Mutations in a nanobody designed against a Neorhizobium galegae ArsR/SmtB regulator

The target was an ArsR/SmtB family transcription factor from Neorhizobium galegae, possibly a single domain of it.

Target sequence: MTREFTFNAEKALARLELMSHPARYQVLEMVSGRELDVKTLVAAVGLKQSALSQHLKKLRDAGLVETRRDRQTIFYSCRDEAVGKILKTLSSLRSLRRIRS

Starting nanobody, numbered sequentially along the chain: QVQLVESGGGLVQAGGSLRLSCTASGYDLDFYNLAWYRQAPGKERELVAAISISGFPAYADSVKGRFTISRDNTKNTVSLQMDSLKPEDTAVYYCNAIRYTSDGPDAYSFWGQGTQVTVSS

All structures and outcomes here were computed rather than measured, so they are plausible but untested predictions.

The first variant carried Y100->Q in the binder's CDR3, and computed binding went up. The tyrosine had rested against target S32, L87 and K88, whereas the glutamine formed a hydrogen bond with S32. A flexible amide may suit this polar loop residue better than a bulky ring does. This variant became the running best.

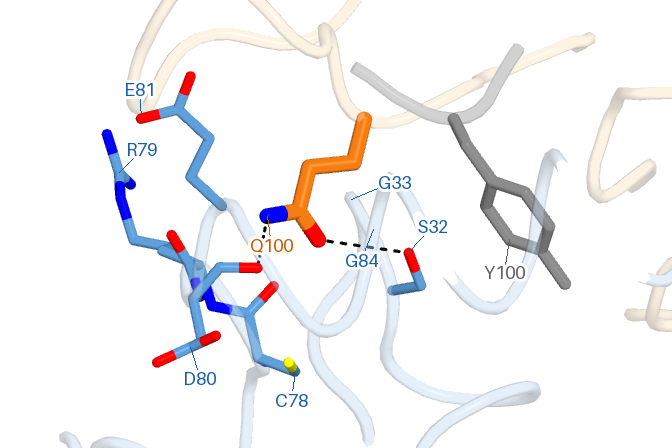
Y100->Q near target S32, G33 and C78 to E81, with the old side chain gray, the new one orange and target residues blue. Here and below, any dashes link polar atoms that lie close in one sampled model; only those that persist from model to model count as bonds in the text.

N96->W, also in CDR3, was expected to hurt badly. The asparagine had hydrogen-bonded to R34, in the same target loop as S32, and with tryptophan the complex could not be modelled reliably. The large indole probably could not reproduce that polar contact in the space available.

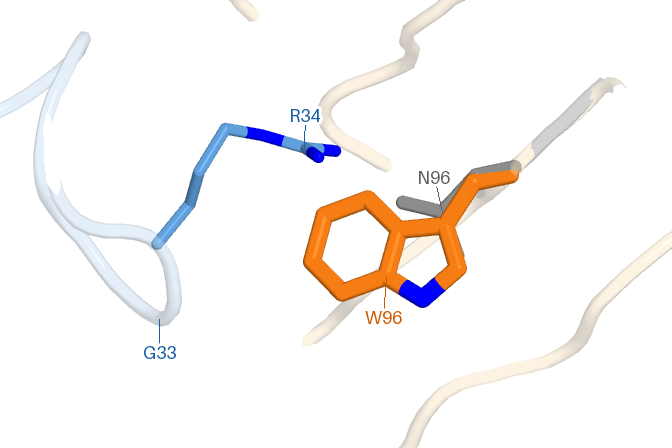
N96->W beside target G33 and R34, overlaid on the earlier design's pose.

With S54->R in CDR2, computed binding fell steeply. The serine had made backbone and side-chain hydrogen bonds to target E29, on a helix, and had also bonded to target R94. The arginine variant had no dependable docked position. Although arginine can pair with glutamate, here it may have been too long and too close to the positive charge of R94.

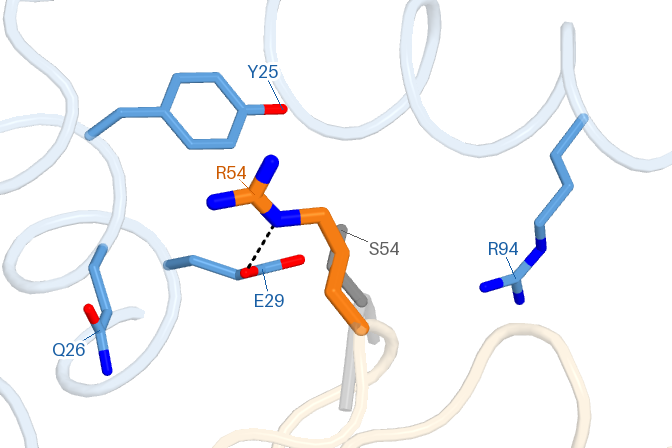
S54->R with target Y25, Q26, E29 and R94.

Q100->H sent computed binding sharply down. The glutamine's hydrogen bond to target S32 disappeared, and the histidine only grazed S32 and G84. Polarity alone was evidently not enough, and the reach and flexibility of glutamine may have mattered. The running best kept Q100.

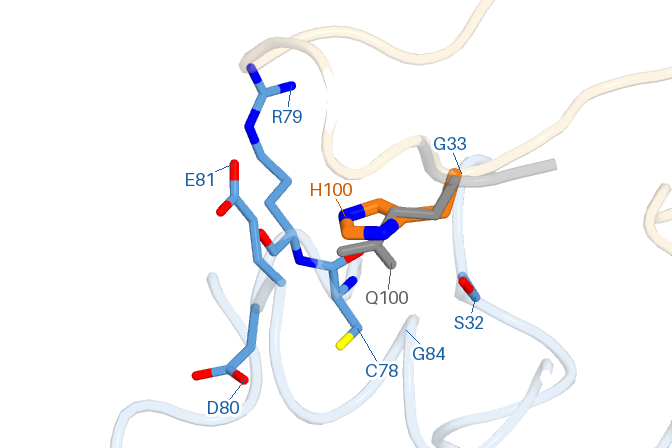
Q100->H among target S32, G33, C78 to E81 and G84.

Next door in CDR3, R99->Y was expected to hurt. The arginine had sat near the like-charged K88 on a target helix, while the tyrosine lay against that lysine and hydrogen-bonded to it. This looked like a local improvement, so the contacts did not explain the loss. R99 stayed.

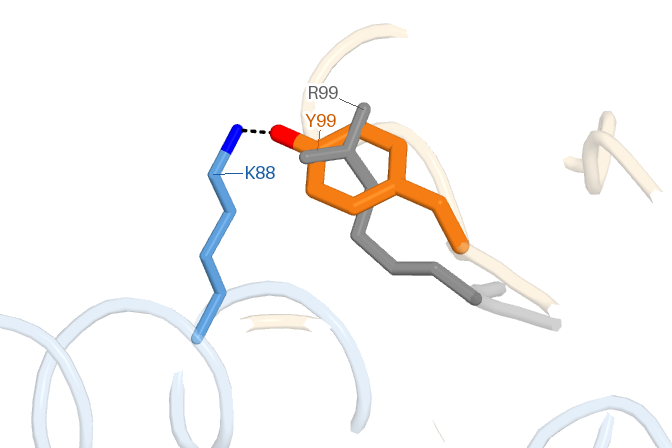
R99->Y next to target K88.

Computed binding dropped heavily with S52->V in CDR2. The serine had touched target E29 and M30 and hydrogen-bonded to E29. Valine kept touching both but had no hydroxyl for the bond, and the binder's F56 lost its own contact with the two residues. The serine probably both engaged the glutamate and left room for the neighbouring ring.

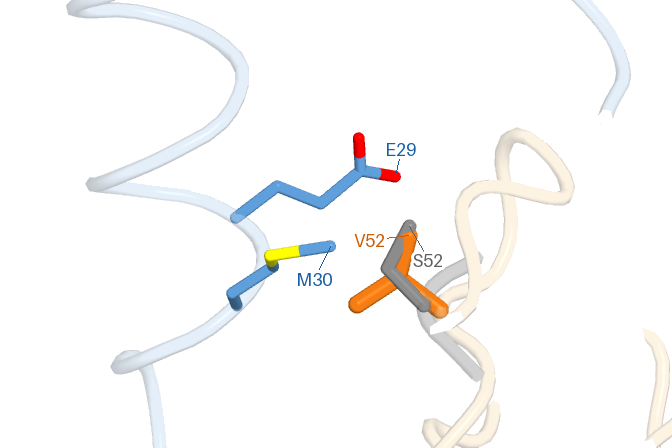
S52->V against target E29 and M30.

D106->P in CDR3 left computed binding essentially unchanged. Neither side chain made lasting contact with the target in this comparison, which fitted the lack of an effect. The running best retained D106.

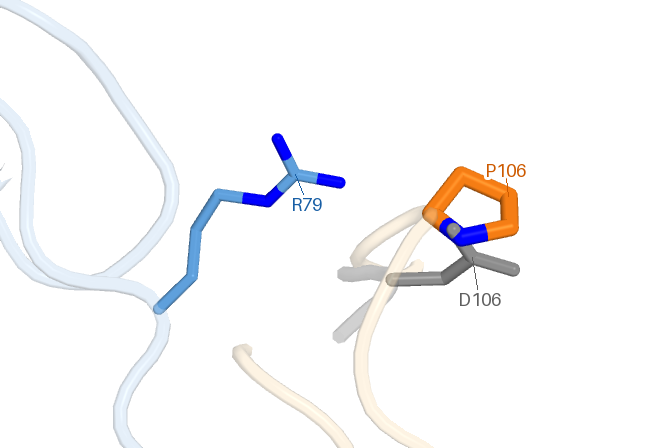
D106->P near target R79.

A50->N in CDR2 was expected to hurt severely. The alanine had only brushed target R34, and with asparagine the model found no convincing arrangement of the complex. The small side chain may have been useful for the space it left around the arginine.

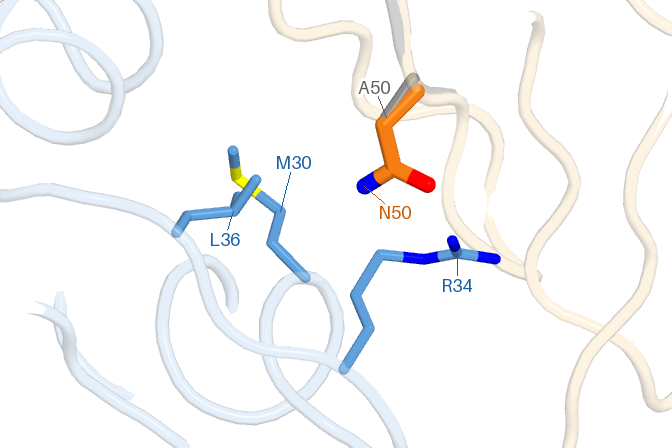
A50->N with target M30, R34 and L36.

The variant with S52->A showed a large fall in computed binding. Alanine still touched target E29 but lost the hydrogen bond to it and the contact with M30. The binder's F56 also slipped off E29, and a new contact between binder P105 and target R79 did not compensate. Since both alanine and valine fared poorly, the missing hydroxyl was a likelier cause than size alone.

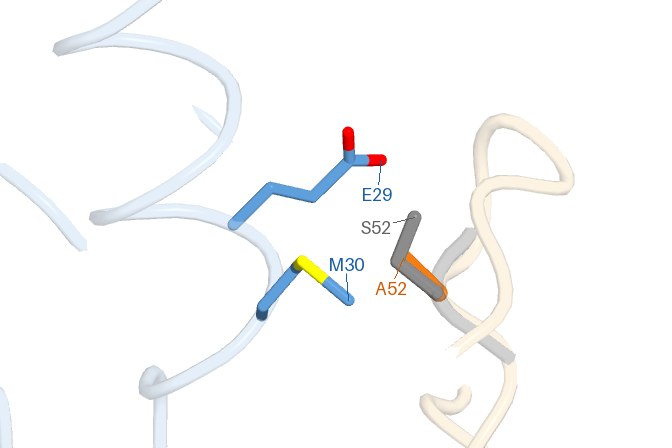
S52->A beside target E29 and M30.

Computed binding rose with I98->V in CDR3. Valine lay against target G33 and R34 just as isoleucine had, and binder P105 gained contact with target R79. The shorter side chain may have let CDR3 settle more closely while keeping a nonpolar surface against the target loop. The running best now carried Y100->Q/I98->V.

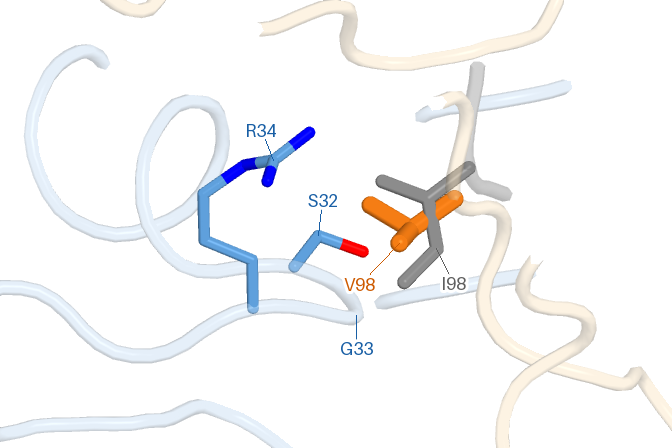
I98->V against target S32, G33 and R34.

At the same position, V98->N was expected to hurt a great deal. Where valine had rested on target G33 and R34, asparagine left the binding geometry uncertain. The two are similar in size, which suggested that the site needed the nonpolar, branched character shared by valine and isoleucine.

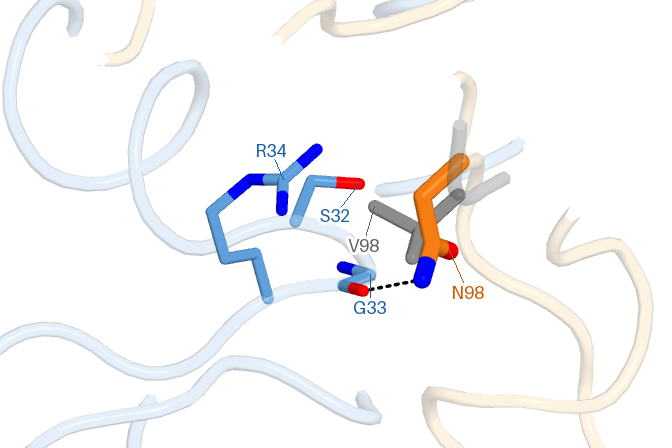
V98->N beside target S32, G33 and R34.

S54->G lowered computed binding. Glycine preserved the backbone hydrogen bond to target E29 but lost the side-chain one, and binder F31 in CDR1 came away from target S92. The serine hydroxyl therefore seemed to contribute, although removing it was less disruptive than introducing arginine had been.

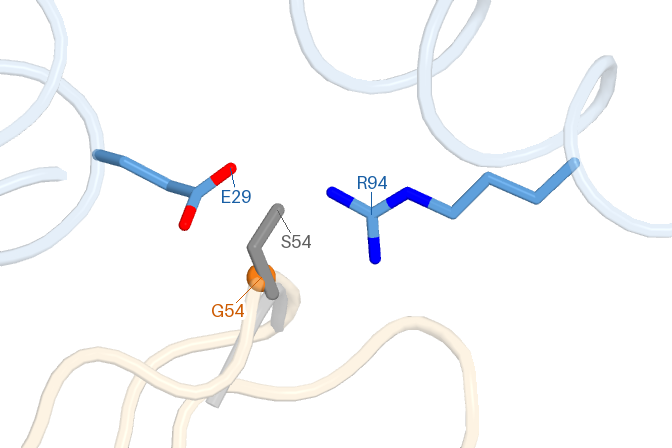
S54->G with target E29 and R94.

S52->T was also expected to hurt, though less than valine or alanine had. Threonine kept the hydrogen bond to target E29 and the contacts with E29 and M30. Binder I53 gained contact with target S91, but binder F56 lost M30. The hydroxyl plausibly limited the damage, while the extra methyl group may have displaced F56. Serine remained in the running best.

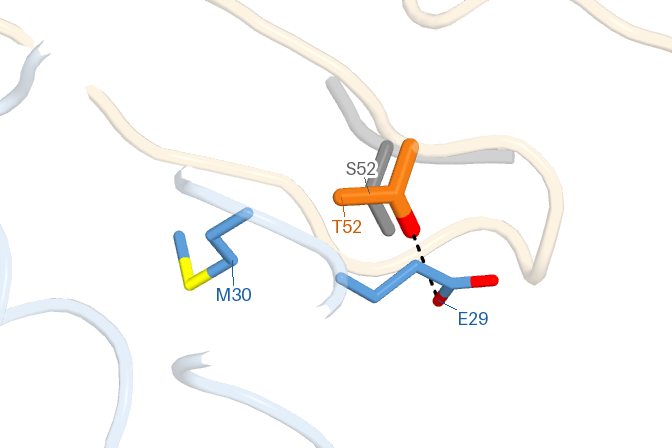
S52->T against target E29 and M30.

With N96->L, computed binding went far down. Leucine resembles asparagine in shape but cannot make its side-chain hydrogen bond to target R34, and no trustworthy complex emerged. Together with the tryptophan result, this pointed to a need for the polar amide, beyond simply fitting the space.

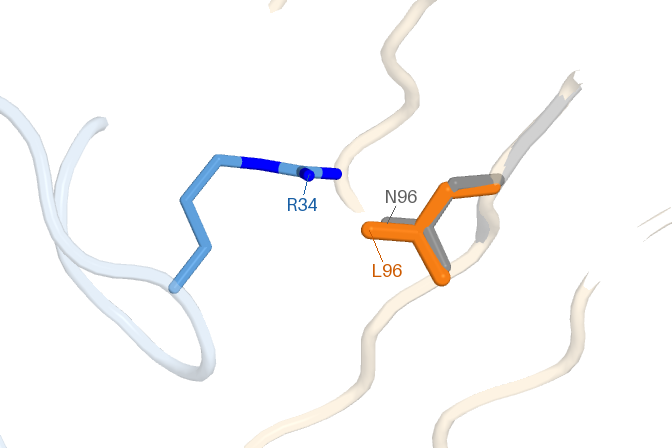
N96->L near target R34, superimposed on the earlier design's pose.

P105->T in CDR3 made no appreciable difference to computed binding. The proline had leaned on R79 in a target loop, whereas threonine reached it through a backbone hydrogen bond. Binder Q100 meanwhile exchanged its bonds to target S32 and the D80 backbone for one to the C78 backbone. These trades may have cancelled out, and the mutation was not carried forward.

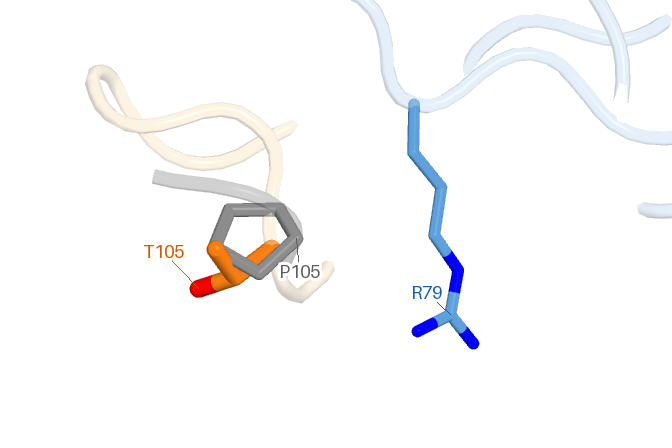
P105->T next to target R79.

P57->T in CDR2 was expected to help. Both proline and threonine made only glancing contact with target M30 and A44, so the contacts offered no explanation. Removing proline might have relaxed the backbone beside binder F56, but that was conjecture. The mutation joined Q100 and V98 in the running best.

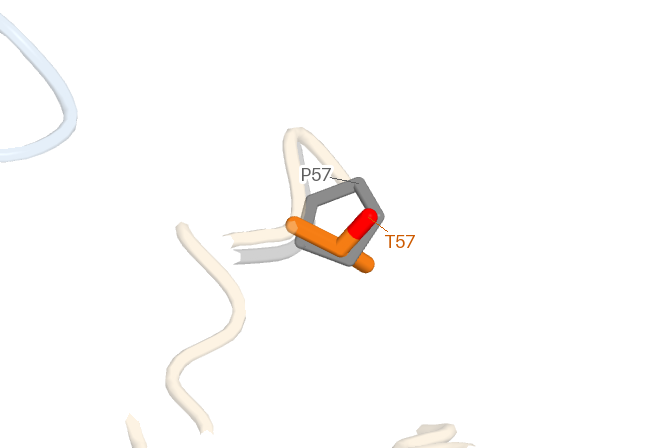
P57->T in the binder's CDR2, with no target residue close enough to be drawn.

A35->Q in CDR1 brought computed binding down steeply. The alanine had only skimmed target R34, and the glutamine hydrogen-bonded to it. Binder N33 gained a packing contact with R34 and binder L34 a backbone bond, but the N33 backbone and the framework residue Y37 both lost their hydrogen bonds to it. Binder E44 also moved away from the like-charged target D70. The longer side chain seemed to have disrupted a better arrangement around the arginine, and A35 was kept.

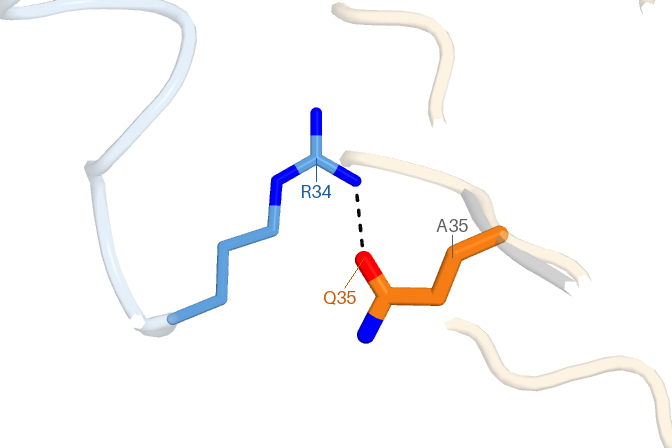
A35->Q beside target R34.

The best design overall carried P57->T/I98->V/Y100->Q. Its computed binding was far above that of the starting nanobody, and its interface was predicted with confidence.

Final sequence: QVQLVESGGGLVQAGGSLRLSCTASGYDLDFYNLAWYRQAPGKERELVAAISISGFTAYADSVKGRFTISRDNTKNTVSLQMDSLKPEDTAVYYCNAVRQTSDGPDAYSFWGQGTQVTVSS

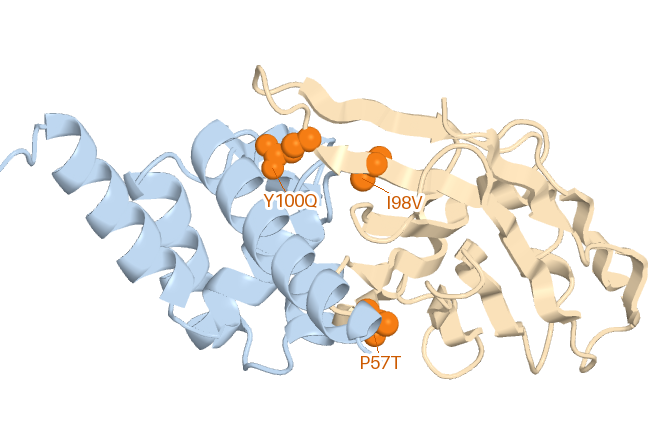
The whole final complex, with the target pale blue, the binder pale orange and the side chains that differ from the start as orange spheres.

The predictions favored a binder built around two target residues, R34 and E29. In the final model, R34 was held by hydrogen bonds from binder N96, Y37 and the N33 backbone, with V98 lying against it and G33. This site preferred an amide at binder position 96, a compact, branched, nonpolar side chain at 98, and alanine at 35 and 50. Target E29 was best served by small hydroxyl side chains, with serine at both 52 and 54. These sat beside binder F56, which covered target Y25, Q26, E29 and M30. Glutamine was favored at binder position 100, where it bonded to target S32 and the D80 backbone, and threonine was favored at 57 for reasons that remained unclear.

Further out, binder F31 touched target S91 and S92, the I53 backbone bonded to target R94, and framework D61 formed a salt bridge with target K39, though none of these was mutated. Binder positions 105 and 106 tolerated the substitutions tried, even though both contacted target R79 in the final model, D106 through a salt bridge.

The predictions argued against crowding target R34, putting nonpolar residues at binder position 96 or asparagine at 98, and removing or enlarging the serines facing E29. They also disfavored histidine at 100 and tyrosine at 99. Neither a new hydrogen bond nor the removal of a like-charge pairing was enough on its own to raise computed binding.